# A nanobody interface with Frigoribacterium immunity protein 51

The target is immunity protein 51 of a polymorphic toxin system from Frigoribacterium: MTTVEATVATIEAEGLDRFRYVIGDGHANEMDALVLTERDGVWTSFFTSERAAVMTTSIRTYENLSDALDDFLHLMRQRAELEVLMTRVRGSNSIAHEE

The starting binder is a nanobody of 122 residues: EVQLVESGGRLVRTGGSLRLSCAASGFTVSTARMGWFRQAPGKEREVVAAIGRGSGTTWHADSVKGRFTISRDNAKNTVYLQMNSLKPEDTAVYYCAAVTRMGISINNADYWGQGTQVTVSS

The two are predicted to dock like this:
């Protein structure tokens, strides 16, 4: 069973906390973040924009915390993979921002 | 009262070495996620290295990997950044940061130092 403590330990060991994230209450205005929060018994994850607006196309819901945390870690790792890809594209040419 | 005090920033030549120190008071550094950030003029603050709670697992950004090393001395309650093979691109104000709460990114650190200037000349 995945716990918040175990997930945070993995995020920190992999340096994934260089990407903004919040697990839990009290940080509604985070920009450029992956957020996992609980409301009325439902766990919800989403990304926020540079203006701290919820990116509604990113919203996911989960019936239990363990599944939410597994997916959360997966999404954090995808951010790292994207960072590597974008670094290589910028080093080769300037096409990363065409859309 | 929690305080983070950076020191050691100065002017150095390209290829030189420098060690930054972050002396912490008001909490035990081994219980917190600690990090070094830098901010160059006109740029956003970015994390360059971090050290984890307890065992002190380290992480370094690709731009500094192999050149910079974060470390911690628990007896002195101090975190260090050893910077080798310095380049002009490393010129920035360097900040120490601490996250004491669980589940919050180092970018949202509870505590920040005042910063120390590092300037790398050609």
């Amino acid at each position: 069973m995945t716990t918040v403590e175990a997930t945070v330990a993995t995020i920190e060991a992999e340096g994934l906390d260089r990407f903004r994230y919040v697990i839990g209450d009290g940080h509604a205005n985070e920009m450029d973040a992956l957020v996992l929060t609980e409301r009325d018994g439902v766990w919800t994850s989403f990304f926020t924009s540079e203006r701290a607006a919820v990116m509604t196309t990113s919203i996911r819901t989960y019936e239990n915390l363990s599944d939410a945390l597994d997916d959360f870690l997966h999404l954090m790792r995808q951010r790292a993979e994207l960072e590597v890809l974008m670094t290589r594209v910028r080093g080769s040419n300037s096409i990363a921002h065409e859309e | 009262e929690v305080q983070l005090v950076e020191s050691g920033g100065r002017l150095v030549r390209t290829g030189g070495s420098l060690r930054l120190s972050c002396a912490a008071s008001g909490f035990t550094v081994s219980t917190a996620r600690m990090g070094w950030f830098r901010q160059a003029p006109g740029k956003e603050r970015e994390v360059v290295a971090a050290i984890g709670r307890g065992s002190g697992t380290t992480w370094h950004a690709d731009s500094v990997k192999g050149r910079f090393t974060i470390s911690r001395d628990n007896a002195k309650n101090t975190v260090y950044l050893q910077m080798n093979s310095l380049k002009p691109e490393d010129t920035a104000v360097y900040y120490c940061a601490a996250v004491t709460r669980m589940g919050i990114s180092i970018n949202n650190a509870d505590y920040w130092g005042q910063g120390t200037q590092v300037t790398v000349s050609s």

Numbering is sequential along each chain and follows no antibody scheme. Every structure and outcome here reflects a computational prediction of the interface, not a laboratory measurement.

The site runs from a target helix bearing V8, E12 and A13, through a charged loop containing D17, R18 and R20, to the strand from Y21 to I23, with E30 nearby. The binder's R33 in CDR1 and R53 in CDR2 pair with acidic side chains, W59 and framework residue V47 meet the loop, and CDR3 lies along the strand. Each round modifies the best design so far and is compared with it.

## Around the target's helix and charged loop

Round 1 makes the changes R53F+S105Y. Binder R53 forms a salt bridge with target E12, while S105 rests against target R20 and Y21 and shares a backbone hydrogen bond with the latter. Predicted binding is weaker, and the variant has no reliable placement on the target. A lost charge pair or a crowded strand could be responsible, but the two cannot be separated here.

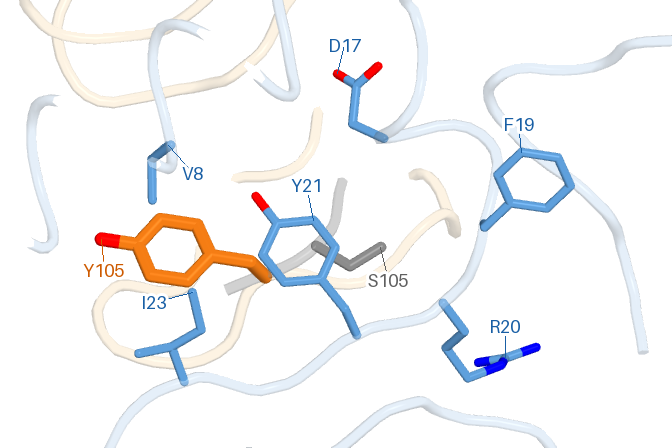
S105Y near target D17, R20 and Y21, with the old side chain in gray, the new one in orange and target residues in blue. Only one of the repeated predictions is pictured each time, with dashes for its possible hydrogen bonds; a bond that most other predictions lack is treated as absent in the text.

In round 2, R33I replaces an arginine that lies against target E12, hydrogen bonds to its backbone and forms a salt bridge with D17. The result is weaker predicted binding, with the binder's position uncertain. Isoleucine is short and nonpolar, so it probably cannot link the helix to the loop as arginine does.

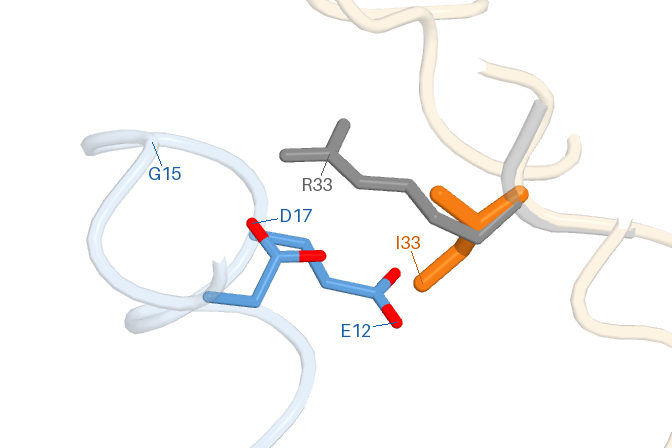
R33I, overlaid on the earlier pose, with target E12, G15 and D17.

Round 3 tests W59D, where the tryptophan covers target G15 and R18. Predicted binding weakens, and no dependable complex emerges. Although aspartate could in principle pair with R18, it gives up a broad ring that seems well suited to the exposed backbone at a glycine.

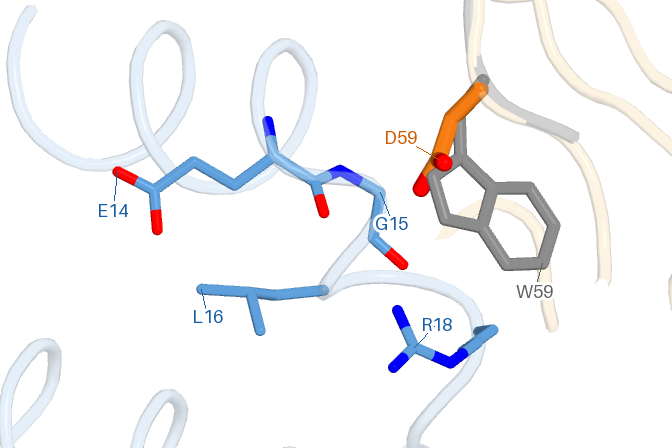
W59D, overlaid on the earlier pose, with target E14, G15 and R18.

Round 4 combines R33Y+W59L, altering the arginine that holds target E12 and D17 and the ring over G15 and R18. This variant is also predicted to bind more weakly, and its orientation is unresolved. Tyrosine lacks the charge and leucine the flat surface, and either loss may matter. The starting sequence remains the best design so far.

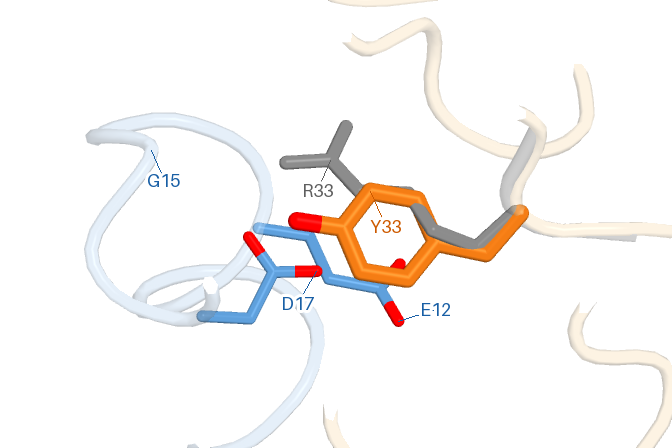
R33Y, overlaid on the earlier pose, beside target E12, G15 and D17.

Round 5 introduces G52T at a CDR2 glycine that has no consistent contact with the target. Predicted binding is stronger, and the change is carried forward. T52 now touches target E12 and A13, suggesting that a small side chain fills unused space against the helix.

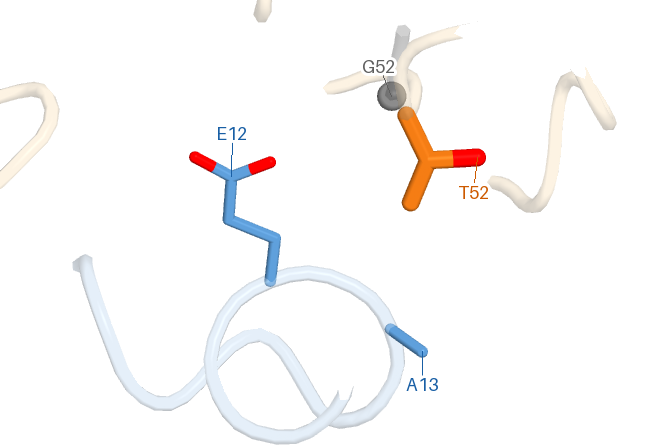
G52T beside target E12 and A13.

## CDR3 along the strand, and the arginines facing the helix

In round 6, S105I replaces a serine that now touches target D17 as well as R20 and Y21, with its backbone still bonded to Y21. Predicted binding is much weaker, and the binder cannot be placed with confidence. A branched side chain may be too bulky where the two backbones approach closely, as the tyrosine of round 1 may also be.

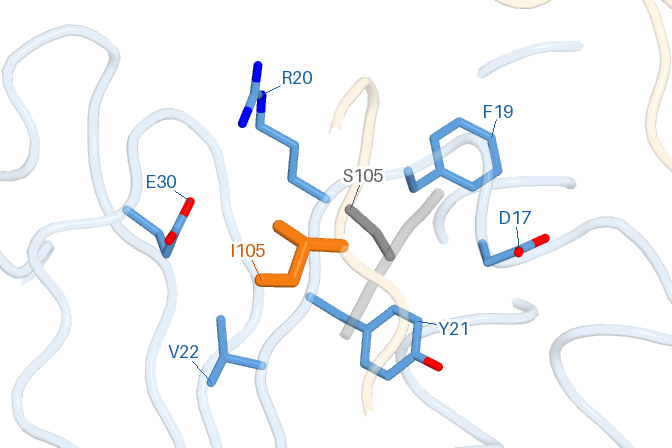
S105I, overlaid on the earlier pose, with target D17, R20 and Y21.

Round 7 tests R33N+N107E. R33 engages target E12 and D17, while N107 hydrogen bonds to the backbone of target R18 and leans on R20. The pair gives far weaker predicted binding and no trustworthy arrangement. Removing R33 is already unfavorable in round 2, so the glutamate's share of the loss is unknown.

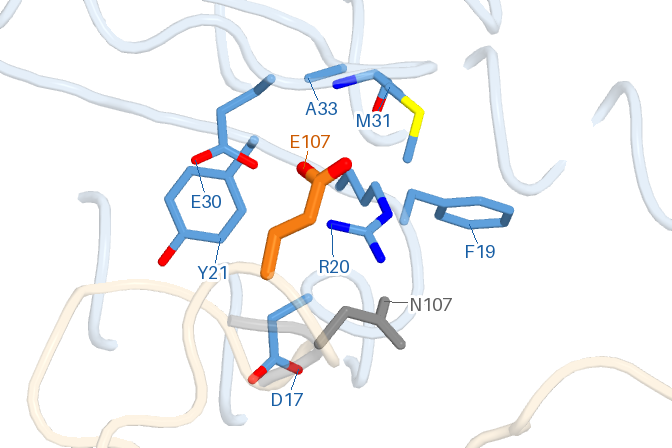
N107E, overlaid on the earlier pose, near target D17, R20 and E30.

Round 8 makes I104F at a residue whose backbone hydrogen bonds to target Y21. Binding is predicted to be weaker. The phenylalanine touches target V22, but the bond to Y21 is gone, perhaps because accommodating the ring shifts the CDR3 backbone.

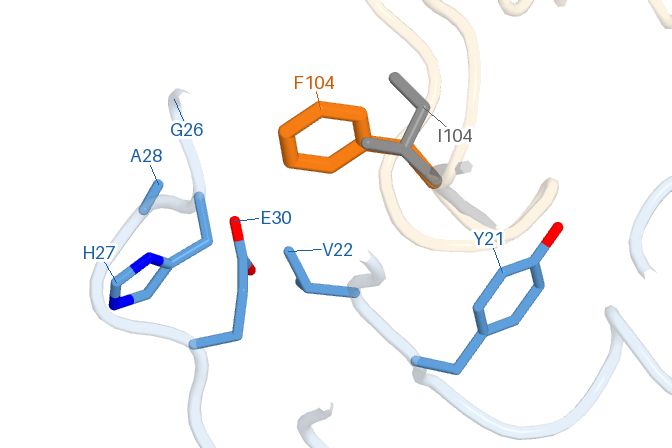
I104F among target Y21, V22, H27 and E30.

Round 9 changes adjacent residues with G103I+I104A. The backbone of G103 pairs with that of target I23, and the backbone of I104 bonds to target Y21. Predicted binding weakens sharply, leaving no well-defined complex. Strand pairing may need the small size or flexibility of glycine, though trimming I104 could contribute.

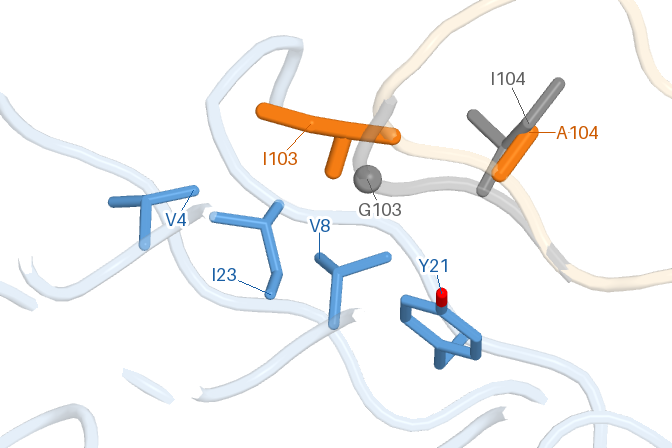
G103I+I104A with target V4, V8, Y21 and I23.

In round 10, R53K+I106W alters the salt bridge to target E12 and an isoleucine that touches target D17 and bonds to it backbone to backbone. Predicted binding is weaker. W106 keeps those contacts and adds a hydrogen bond to D17, but K53 has no stable partner. Binder S105 also loses touch with D17, and N107 exchanges its bond to the target's R18 backbone for one to E30. Lysine may be too short to reach E12, although the rearrangement in CDR3 could equally be the cost.

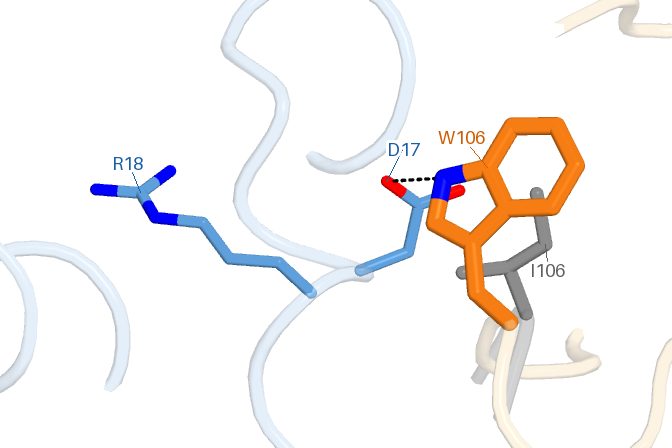
I106W beside target D17 and R18.

Round 11 changes that same partner of target E12 on its own, with R53N. Much weaker predicted binding follows, and the binder finds no settled position. The single change suggests that a long, positive side chain matters here, consistent with the phenylalanine and lysine variants. The best design so far still carries only G52T.

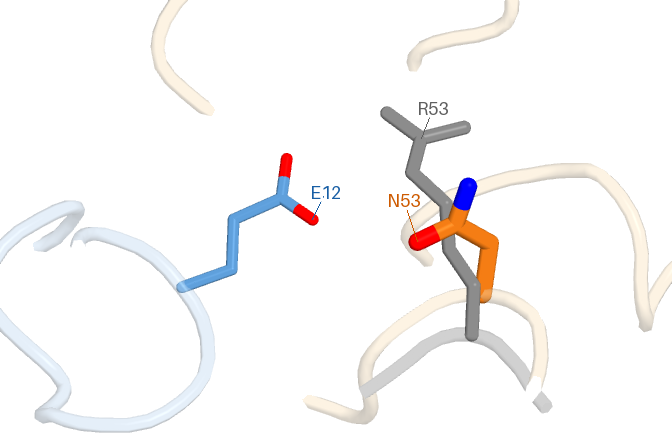
R53N and target E12.

## The target's charged loop and its surroundings

Round 12 introduces N107Y, replacing the asparagine that bonds to the backbone of target R18 and touches R20. Predicted binding strengthens, and Y107 joins T52 in the best design so far. Tyrosine gives up the hydrogen bond but lies against both R18 and R20. Arginines offer broad surfaces to an aromatic ring, and this wider contact plausibly outweighs the lost bond.

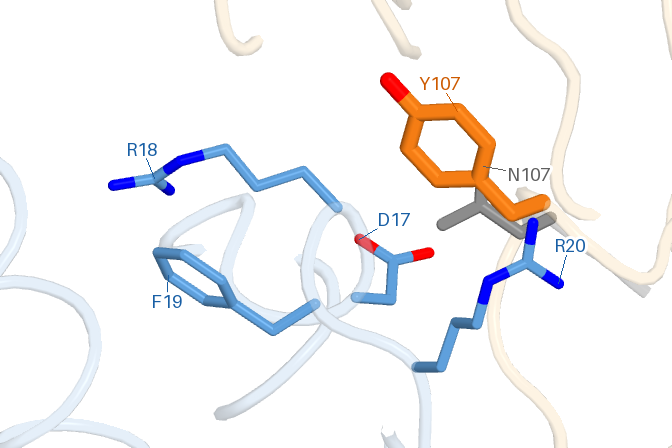
N107Y with target D17, R18, F19 and R20.

Round 13 tests I104W, where the isoleucine now touches target H27 in addition to its backbone bond with Y21. The variant shows weaker predicted binding. Tryptophan reaches target V22, D25 and E30 but retains neither original interaction. As with phenylalanine, the new surface apparently fails to compensate.

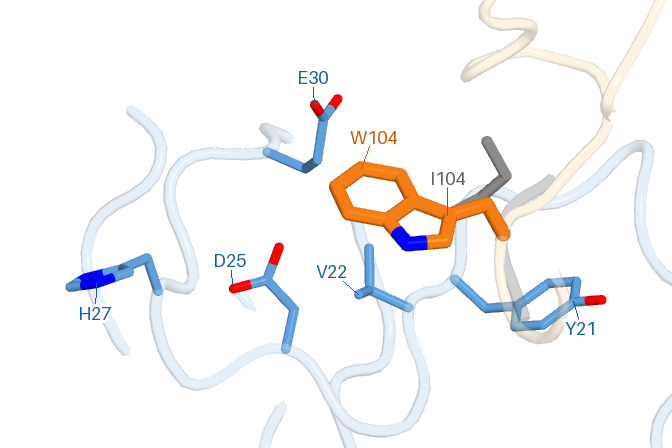
I104W among target Y21, V22, D25, H27 and E30.

In round 14, R33K substitutes lysine for the arginine that bonds to the target's E12 backbone and pairs with D17. Predicted binding is weaker. Lysine forms salt bridges with both E12 and D17 and a hydrogen bond to target Y21, yet loses the bond to the helix backbone. Elsewhere, binder I106 gains a backbone bond to D17, while T52, I104 and Y107 lose interactions with target A13, Y21 and R18, respectively. Charge alone seems insufficient, and arginine's geometry may help seat the whole binder.

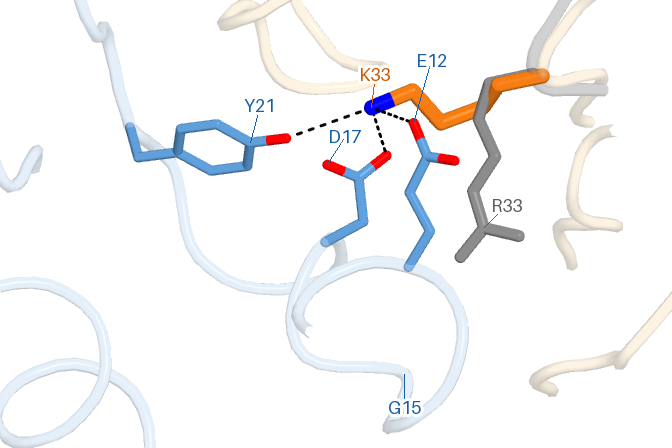
R33K with target E12, G15, D17 and Y21.

Round 15 makes Y107R+N108S. The tyrosine rests on target R18 and R20, and the asparagine hydrogen bonds to target E30. Together the changes give stronger predicted binding, and both are kept alongside T52. R107 touches both target arginines and restores the bond to the R18 backbone, S108 still bonds to E30, and binder I106 gains a backbone bond to target D17. Combining surface contact with hydrogen bonding may offset the like charges of R107 and target R20, but neither change can be credited alone.

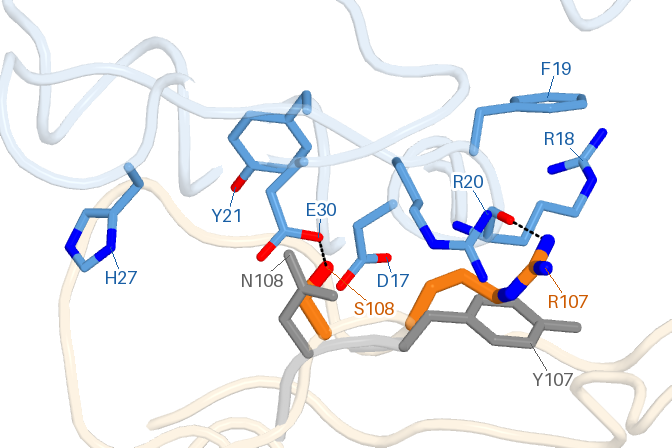
Y107R+N108S near target D17, R18, R20 and E30.

## The helix face and the strand edge

Round 16 applies R33T to the arginine spanning target E12 and D17. Predicted binding is far weaker, with no credible docked arrangement. Threonine can form hydrogen bonds, but it probably lacks both the reach and the charge this position needs.

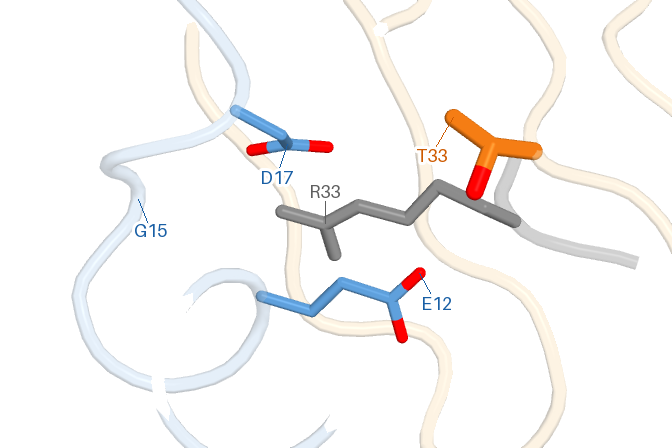
R33T, overlaid on the earlier pose, with target E12, G15 and D17.

Round 17 pairs T52F+W59H. T52 sits against target E12 and A13, while W59 now covers target E14, G15 and R18. The outcome is much weaker predicted binding, and the geometry of the complex is uncertain. Phenylalanine may overfill the space beside the helix, and histidine may cover too little of the loop; their effects are not separated.

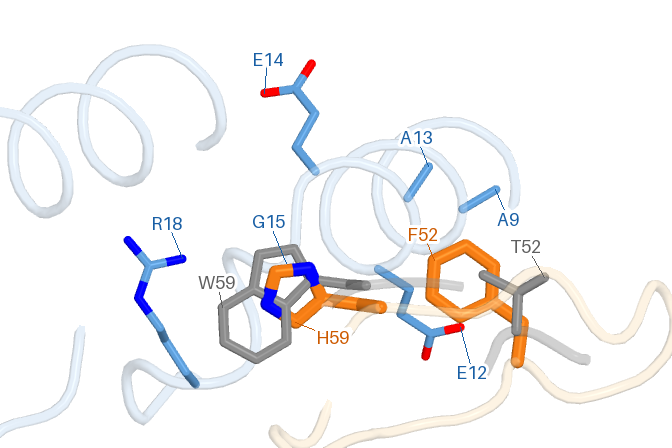
T52F+W59H with target E12, A13, E14, G15 and R18.

In round 18, G103V adds a side chain where the binder's backbone pairs with target I23. Predicted binding becomes much weaker, and no clear binding mode remains. With I104 unchanged this time, the result supports the inference from round 9 that a branched residue at 103 obstructs strand pairing.

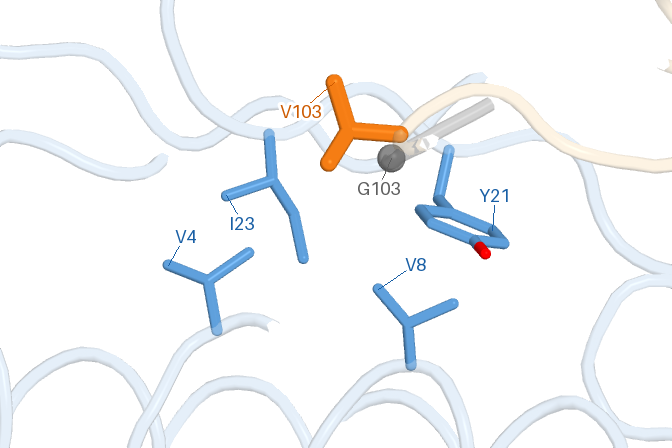
G103V near target V4, V8, Y21 and I23.

Round 19 tests I104L+S108T, where the isoleucine touches target H27 and the serine hydrogen bonds to E30. Binding is predicted to be weaker, so neither change is kept. L104 meets target V22 instead of H27, T108 touches target R20 and E30 without the hydrogen bond, and binder W59 loses contact with target E14. The move toward V22 echoes the aromatic variants at 104, although the missing bond to E30 could also explain the result.

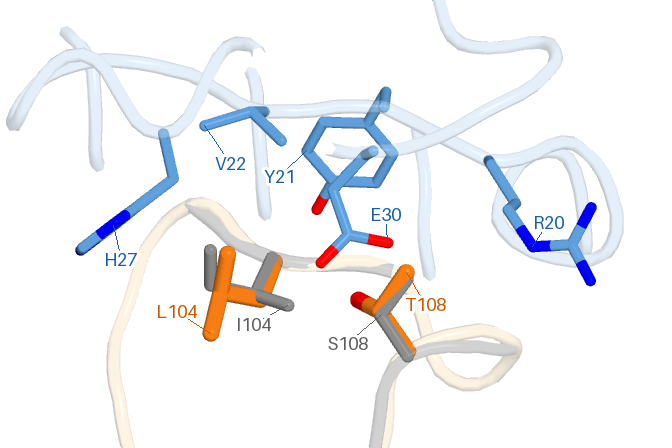
I104L+S108T with target R20, V22, H27 and E30.

## The interface as a whole

The best design overall is that of round 15, which differs from the start by G52T+N107R+N108S: EVQLVESGGRLVRTGGSLRLSCAASGFTVSTARMGWFRQAPGKEREVVAAITRGSGTTWHADSVKGRFTISRDNAKNTVYLQMNSLKPEDTAVYYCAAVTRMGISIRSADYWGQGTQVTVSS

Its predicted binding is much stronger than that of the starting design, and its modelled interface carries moderate confidence.

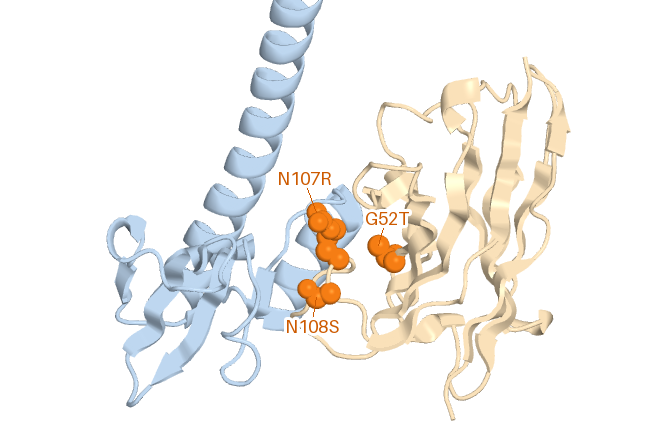
The whole final complex, with the target in pale blue, the binder in pale orange and side chains that differ from the start as orange spheres.

Against the target's acidic E12 and D17, the predictions favor arginines at binder positions 33 and 53. Neutral replacements fare poorly, and even lysine falls short at 33. A small side chain such as threonine suits position 52 beside the helix, and tryptophan at 59 provides a broad surface over target G15 and R18.

Along the target strand, the predictions favor a closely fitting CDR3, with glycine at 103 and serine at 105 pairing their backbones with target I23 and Y21, and isoleucine at 104 beside target H27. Branched residues at 103 or 105 and aromatic rings at 104 are disfavored.

At binder position 107, the favored side chains are large enough to touch both target R18 and R20. Tyrosine serves, and arginine does better when accompanied by a serine at 108 that bonds to target E30. Across the site, the predictions discourage adding bulk or new contacts at the expense of the helix-facing arginines or the backbone pairing along the strand.